User: The target is a DUF1905 domain-containing protein from Pedobacter: MSKAPLIEGTFLLEKIPGKGGWTYLRLPGVSSDYRGKFGTVKVSGTIDDYELINYGLMPIRDGGLFLPIKAEIRKKTGKKEGDKVFVLLYADAEDMPMAMPEDLLVCLQDEPEAYQTYQSYTETERKAFLDWIGEANQDEVRVRRIAQTIDLLLSKQKR

The starting minibinder is: MSELEKALEDVREQLSYILFRLERFPGVNEMALRVFLYRQAKKFRREGHLDELIEVFEEVVKNYSEETRNKAIELFKEVLKM

Co-folded model of the target and the binder:
């Protein structure tokens, strides 16, 4: 193992005040060298016992990073705002080929159950989705295909 | 809390996060917003609750800059026509 964790420690779950507030972790900032093409820091690791694979962390102006803690993660960890979770995250390799367009990646991260199902598929199955989405030559078509991919993945979630 | 209220609260949370990202990094987050809103509009329209979705959207966008709010409104109108 040639690299140390990018982020390791215990962090407080917080919620943005007011209606529409979302639950998140405020994590320490990292070198700008870890920022990807779209300004996010790509990581993999765990939140307590919940596995995160190929997630993008959003930098904020004061140098920190935000990680949203979606309902599925809260359900699986049994945690809510005010609780503490143990975070262990590693930087994804920057020079490894990304098999997935960034817009699709962000959309799948917004639906963790779909993302987990996608990741369980074979390389051939994932390539079929990528090719179909990539054949879209208009944004409207691309929106529909990404949405249909997510809905299909959610319908195939094993319980 | 009813199933509708839980679904709308989930929308509030996710929409708020996407708009937070859009305000900071427009690029791919415009597509993320389009996809999210398209999926929600299709679902809530099918269930007869599109008006409730629109109300939540209008409530949430008030928390962001005028530029972000206007872009989000533009994208939602585009998606509603699909």
């Amino acid at each position: 193992m040639s690299k140390a964790p990018l982020i390791e420690g215990t962090f407080l779950l917080e919620k943005i005040p007011g209606k529409g507030g979302w639950t998140y972790l405020r994590l320490p900032g990292v070198s700008s060298d870890y920022r990807g093409k779209f300004g996010t820091v790509k990581v993999s690791g765990t939140i307590d016992d919940y596995e995160l694979i190929n997630y993008g962390l959003m930098p904020i102006r004061d140098g920190g990073l935000f990680l949203p803690i979606k309902a599925e993660i809260r359900k699986k960890t049994g945690k809510k705002e005010g609780d503490k979770v143990f975070v262990l995250l590693y930087a994804d390799a920057e020079d490894m080929p990304m098999a997935m367009p960034e817009d699709l990646l962000v959309c799948l991260q917004d639906e963790p159950e779909a993302y987990q199902t996608y990741q369980s598929y074979t390389e051939t199955e994932r390539k079929a989705f990528l090719d179909w989405i990539g054949e879209a030559n208009q944004d409207e078509v691309r929106v529909r295909r990404i949405a249909q991919t997510i809905d299909l993945l959610l319908s195939k979630q094993k319980r | 809390m009813s199933e509708l209220e839980k679904a709308l609260e989930d929308v509030r949370e996710q929409l708020s996060y996407i708009l937070f990202r859009l305000e900071r990094f427009p690029g791919v987050n415009e597509m993320a917003l389009r996809v999210f809103l398209y999926r929600q509009a299709k679902k809530f329209r099918r269930e007869g609750h599109l008006d409730e979705l629109i109300e939540v959207f209008e409530e949430v966008v008030k928390n962001y800059s005028e530029e972000t709010r206007n872009k989000a409104i533009e994208l939602f109108k585009e998606v509603l026509k699909m």

Where do they meet?

Model: The binder's first helix lies against target Trp22, Met58, Phe66 and Pro68, with Lys70 and Arg74 nearby. Its second helix covers a helical surface where target Val143, Ile146 and Ala147 sit among acidic residues. All structures and binding effects here are computed, with no experimental test behind them.

User: In the first round, would Arg12Gln/Ser16Gly/Met31Gly be expected to raise or lower binding?

Model: Neither; predicted binding stays about level, so the start remains the working design. Gly31 gives up methionine's contacts with target Asp103, Arg142, Val143 and Ile146, and Gly16 loses a backbone hydrogen bond to target Trp22. Binder Gln12, Val60 and Asn63 engage the target's Lys19–Gly20 loop, which may compensate.

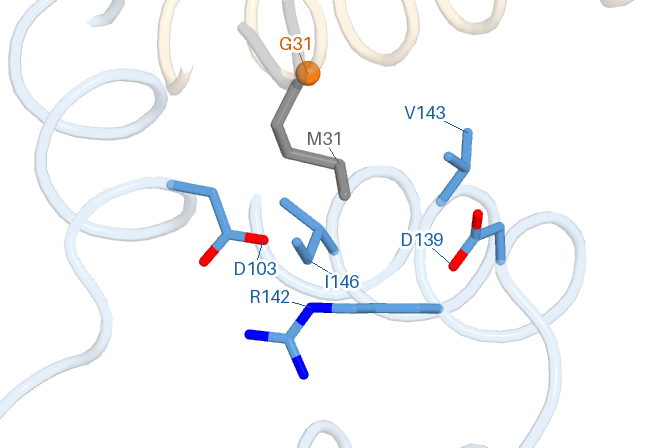
Binder Met31Gly near target Asp103, Arg142, Val143 and Ile146, with the old side chain gray, the new one orange and target residues blue. Here and below, any dashes link polar atoms that lie close in one sampled model; the text goes by what most predictions agree on, which may be fewer bonds.

User: Can the Val28Ala variant out-bind the working design?

Model: Yes, it is predicted to, and it becomes the working design. In the second helix, alanine keeps valine's contacts with target Glu102 and Asp103 but leaves Phe38 and Val106. Removing a branched hydrophobic group beside these acids may let the binder settle better: its Glu9 now hydrogen-bonds to the target's Gly20 backbone, and its Arg24 reaches Met58.

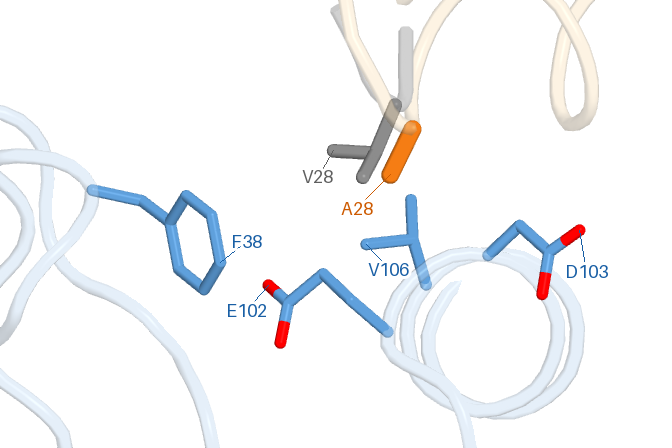
Binder Val28Ala near target Phe38, Glu102, Asp103 and Val106.

User: Suppose I say Gln14Asp/Phe20Trp/Glu67Lys would impair recognition. True?

Model: True, recognition is predicted to suffer. Gln14 hydrogen-bonds to target Lys70 and Asp110, while Asp14 keeps only Lys70, through a salt bridge. A negative charge near Asp110 may be unwelcome, though no mutation is isolated. Trp20 keeps phenylalanine's partners, and position 67 stays off the interface.

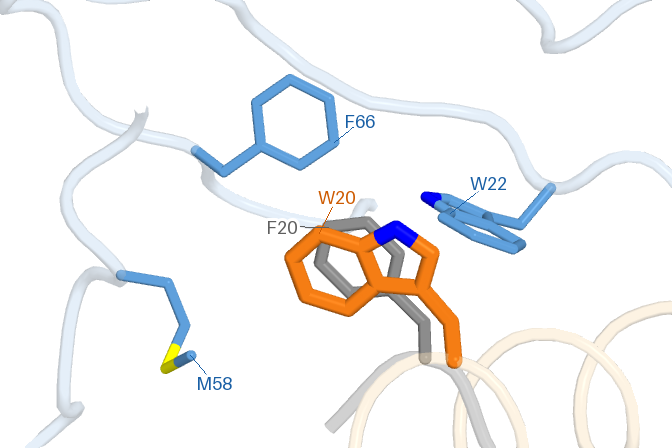
Binder Phe20Trp near target Trp22, Met58 and Phe66.

User: Identify the impact of Arg24Trp/Met31Gln/Arg39Phe on predicted binding strength.

Model: Predicted strength drops sharply. Phe39 cannot form arginine's salt bridges to target Glu111 and Asp151, Gln31 retains only Asp103, and Trp24 shifts from target Met58 to Ile60. Leaving two acids without their positive partner is a plausible cost, but any of the three mutations could contribute.

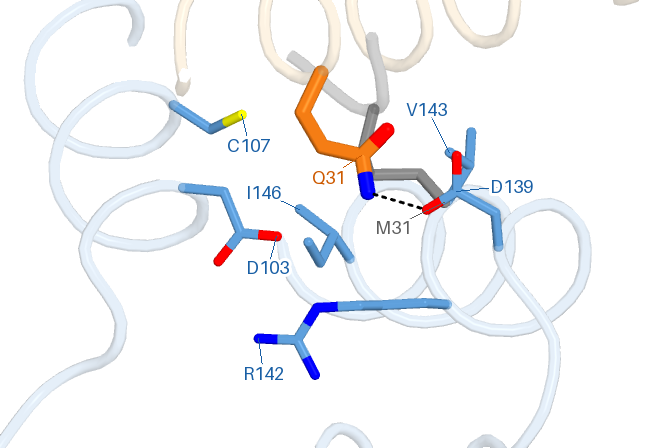
Binder Met31Gln near target Asp103, Arg142, Val143 and Ile146.

User: What's the likely effect of Ser16Leu/Tyr17Ile/Met82Asp?

Model: A loss in binding is predicted. Leu16 and Ile17 still meet target Trp22 and add Gly20 and Lys70, respectively. At the binder's tail, however, Asp82 abandons methionine's contacts with target Glu140, Val143 and Arg144, which may outweigh those additions.

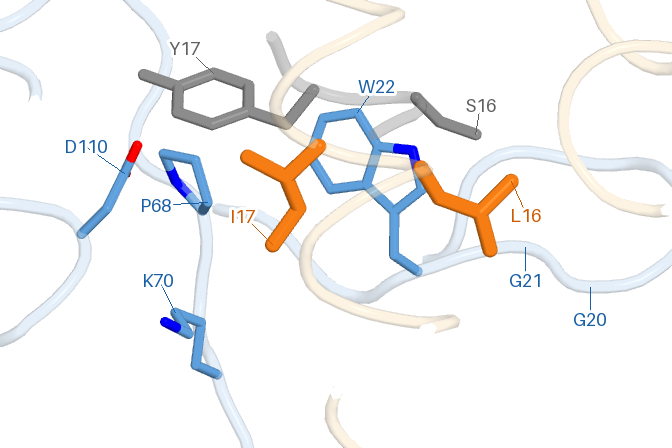
Binder Tyr17Ile and Ser16Leu near target Gly20, Trp22, Pro68 and Lys70.

User: Is Val35Phe predicted to raise or lower binding?

Model: Lower it, most likely. Valine nestles among target Cys107, Val143, Ile146 and Ala147. Phenylalanine reaches Glu111 and Ile150 but loses Val143, and hydrogen bonds from the binder's first helix disappear. The ring may be too bulky, nudging the whole binder aside.

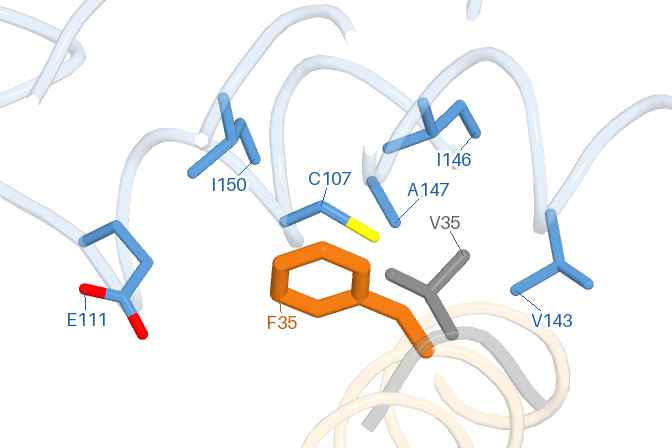
Binder Val35Phe near target Cys107, Glu111, Val143, Ile146, Ala147 and Ile150.

User: Can Glu13Arg beat the working design?

Model: No, it falls short in the predictions. Glu13 forms a salt bridge with target Arg74, whereas arginine only grazes Gly20 and Trp22. Putting a positive charge near Arg74 probably adds repulsion to the loss of that pairing.

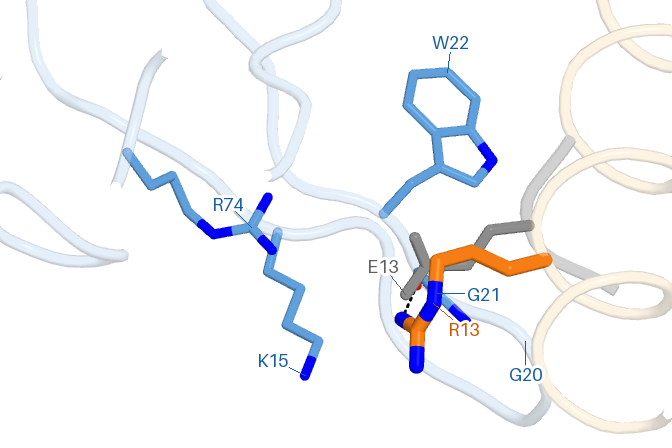
Binder Glu13Arg near target Gly20, Trp22 and Arg74.

User: Glu9Arg would impair recognition. True?

Model: True, according to the model. Glutamate's hydrogen bond to the target's Gly20 backbone goes, and arginine finds no lasting partner. Binder Glu13 also loses Arg74. Extra positive charge may suit this region poorly, with target Lys19 close by.

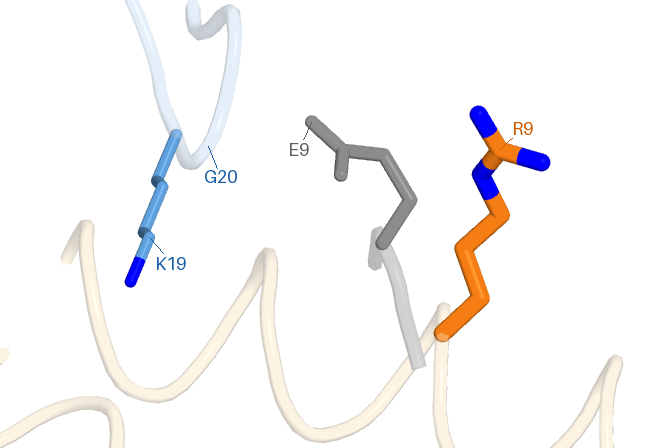
Binder Glu9Arg near target Lys19 and Gly20.

User: How does Arg12His/Met31Trp affect modeled binding strength?

Model: Computed strength decreases. His12 removes a close pairing of like charges with target Lys19, but hardly makes contact. Trp31 trades target Ile146 for Asp139, and the binder's Glu13 salt bridge breaks. The rigid ring may fit less well than flexible methionine, though the two mutations can't be separated.

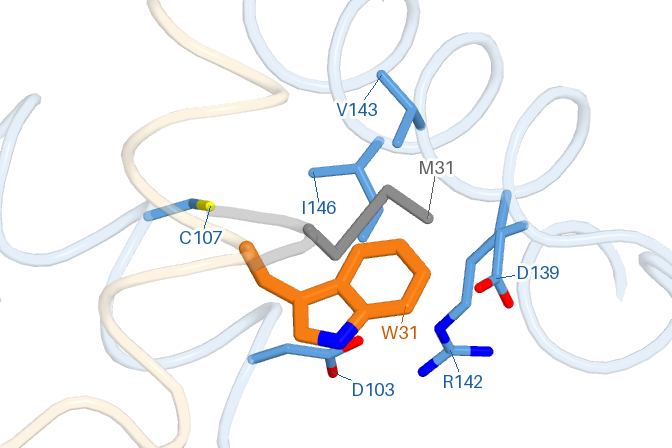
Binder Met31Trp near target Asp103, Asp139, Arg142, Val143 and Ile146.

User: What should I expect from Glu13Leu/Arg24Phe/Ala28Lys?

Model: Likely no real change, so the working design stands. Leu13 replaces the Arg74 salt bridge with a backbone hydrogen bond to target Trp22. Phe24 leaves target Met58 and only brushes Ile60 and Arg61. Lys28 gains a salt bridge to target Glu102, perhaps balancing the losses.

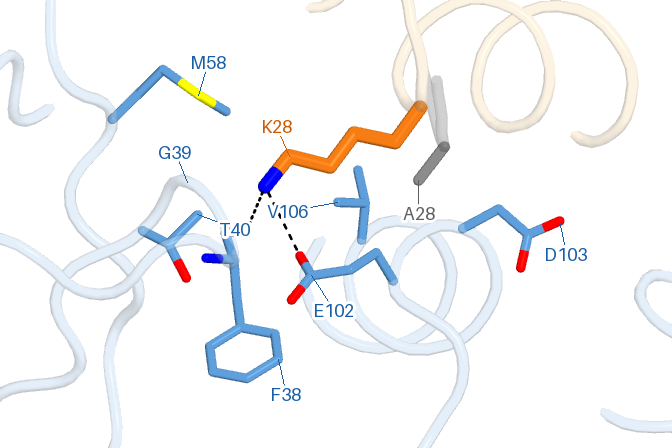
Binder Ala28Lys near target Glu102, Asp103 and Val106.

User: Would Ala32Trp/Tyr38Asp/Met82Asn be expected to raise or lower binding?

Model: Lower it, most likely, and by a lot. Trp32 presses against target Val106, Cys107 and Asp110, which alanine only skims. It hydrogen-bonds to Asp110 while binder Arg21 loses its salt bridge there, suggesting crowding. Asp38 drops tyrosine's contacts with target Arg144 and Ala147, and Asn82 nearly disengages, so the blame may be shared.

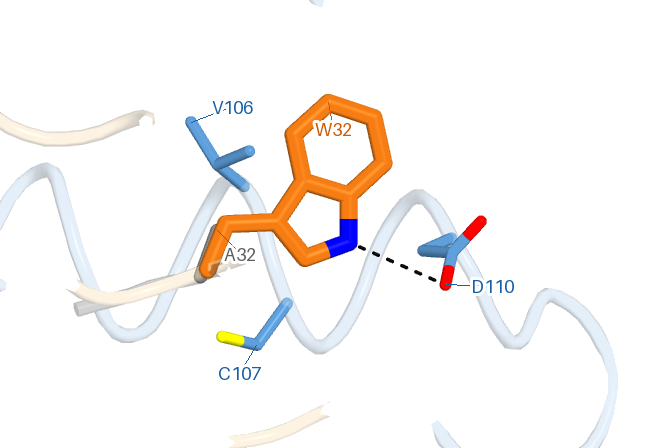
Binder Ala32Trp near target Val106, Cys107 and Asp110.

User: Can Met82Gln alone out-bind the working design?

Model: No, it is predicted to fall short. Glutamine keeps target Glu140 but loses Val143 and Arg144. The side chains are similar in length, so methionine's nonpolar character probably matters, consistent with aspartate and asparagine also pulling away.

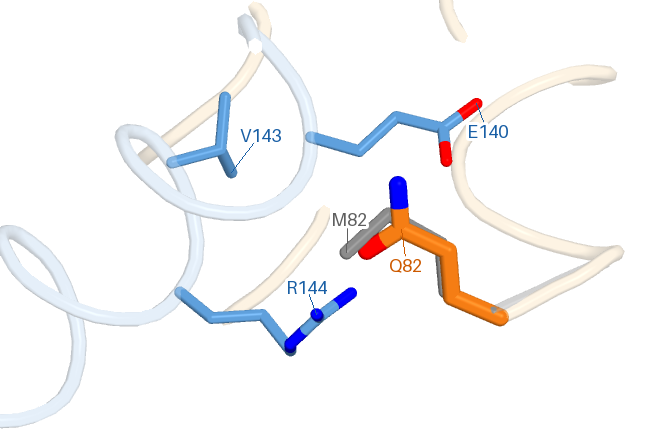
Binder Met82Gln near target Glu140, Val143 and Arg144.

User: Is it true that Phe20Trp/Phe25Ser/Arg34Met would impair recognition?

Model: No; predicted recognition improves, and all three enter the working design. Trp20 keeps target Trp22 and Phe66 and reaches Ile60 in place of Met58. Ser25, in the binder's loop, releases target Phe38, Gly39 and Met58. Met34 keeps target Val143 but loses the Asp139 salt bridge. The larger ring may suit its hydrophobic patch, but Trp20 also appears in the unsuccessful third round, so it can't take sole credit.

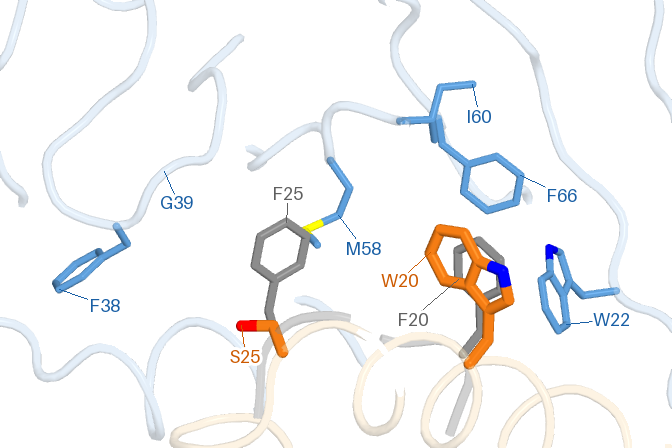
Binder Phe20Trp and Phe25Ser near target Trp22, Phe38, Gly39, Met58, Ile60 and Phe66.

User: Identify the impact of Arg39Asn.

Model: Predicted binding strength decreases. Short, neutral asparagine keeps only target Ala147, losing Ile150 and the salt bridges to Glu111 and Asp151. Binder Lys42 picks up Asp151, apparently without making up the difference. Both reach and charge seem to matter here.

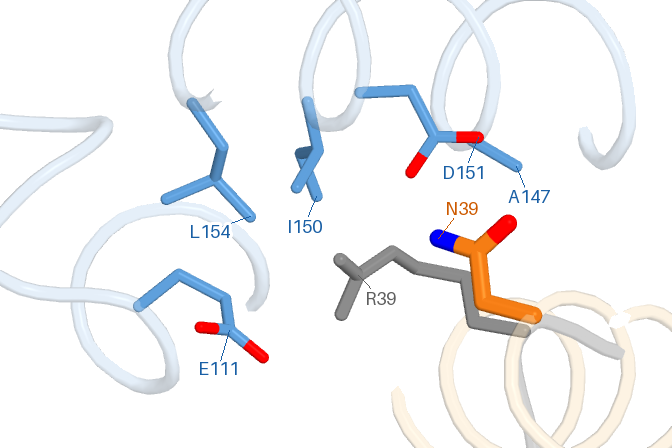
Binder Arg39Asn near target Glu111, Ala147, Ile150 and Asp151.

User: What's the likely effect of Gln14Asn/Tyr17Asn?

Model: A gain in binding is predicted, and both are carried forward. Position 14 switches its hydrogen bond from target Asp110 to Lys70. Asn17 keeps target Trp22 and Pro68 but gives up Phe66, while binder Arg24 regains Met58. Smaller side chains may seat the helix better, though the contacts don't clearly explain the gain.

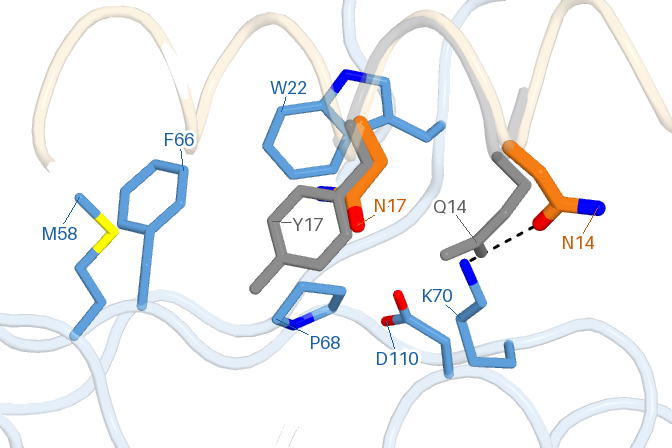
Binder Tyr17Asn and Gln14Asn near target Trp22, Phe66, Pro68, Lys70 and Asp110.

User: Would Ser25Leu be expected to raise or lower binding?

Model: Neither, most likely, so serine stays. Serine skims target Met58, and leucine extends to Phe38, Gly39 and Thr40 just as lightly. Such glancing contacts probably add little.

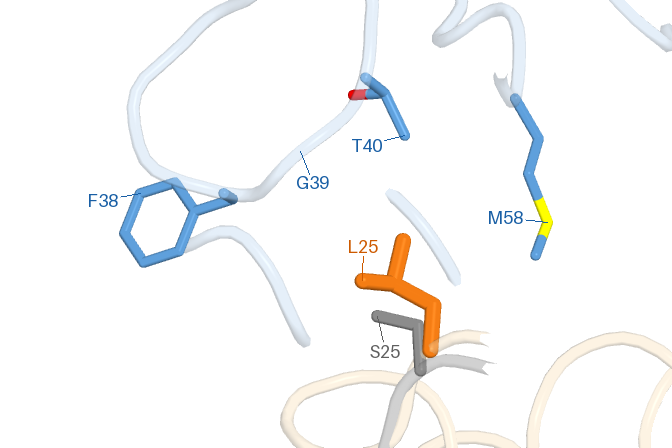
Binder Ser25Leu near target Phe38, Gly39, Thr40 and Met58.

User: Which design comes out best overall?

Model: The one carrying Gln14Asn/Tyr17Asn/Phe20Trp/Phe25Ser/Val28Ala/Arg34Met. It is predicted to bind far better than the start, with a confidently modeled interface.

Its sequence is: MSELEKALEDVRENLSNILWRLERSPGANEMALMVFLYRQAKKFRREGHLDELIEVFEEVVKNYSEETRNKAIELFKEVLKM

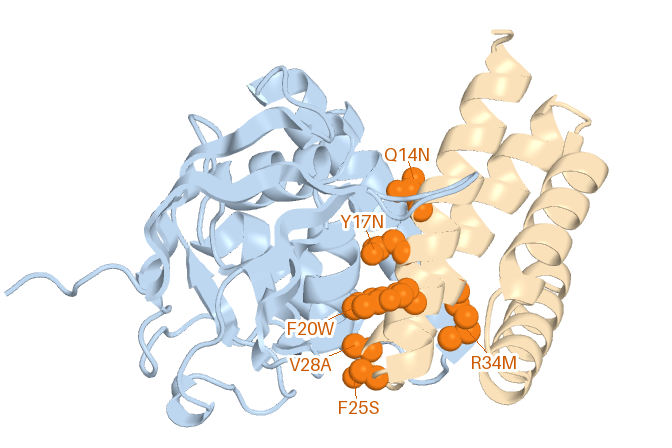
The final complex, with the target pale blue, the binder pale orange and side chains that differ from the start as orange spheres.

User: What does this target want from a binder?

Model: On the first helix, the predictions favor an aromatic residue at 20 against target Trp22, Met58, Ile60 and Phe66, with Glu13 pairing with target Arg74 and Arg21 with Asp110. Asparagines at 14 and 17 are favored as a pair, while loop position 25 seems to need no bulk.

On the second helix, they favor alanine over valine at 28, compact Val35 in the hydrophobic patch, and long, positive Arg39 between target Glu111 and Asp151. Met31, Met34, Tyr38 and the tail's Met82 surround target Val143, although Met31 can be lost without a net cost in one combination.

The predictions argue against arginine at 9 or 13, a bulky ring at 35, removing the charge at 39, and polar replacements at 82. Tryptophan at 31 or 32 and aspartate at 14 or 38 also look unfavorable, but appear only alongside other mutations.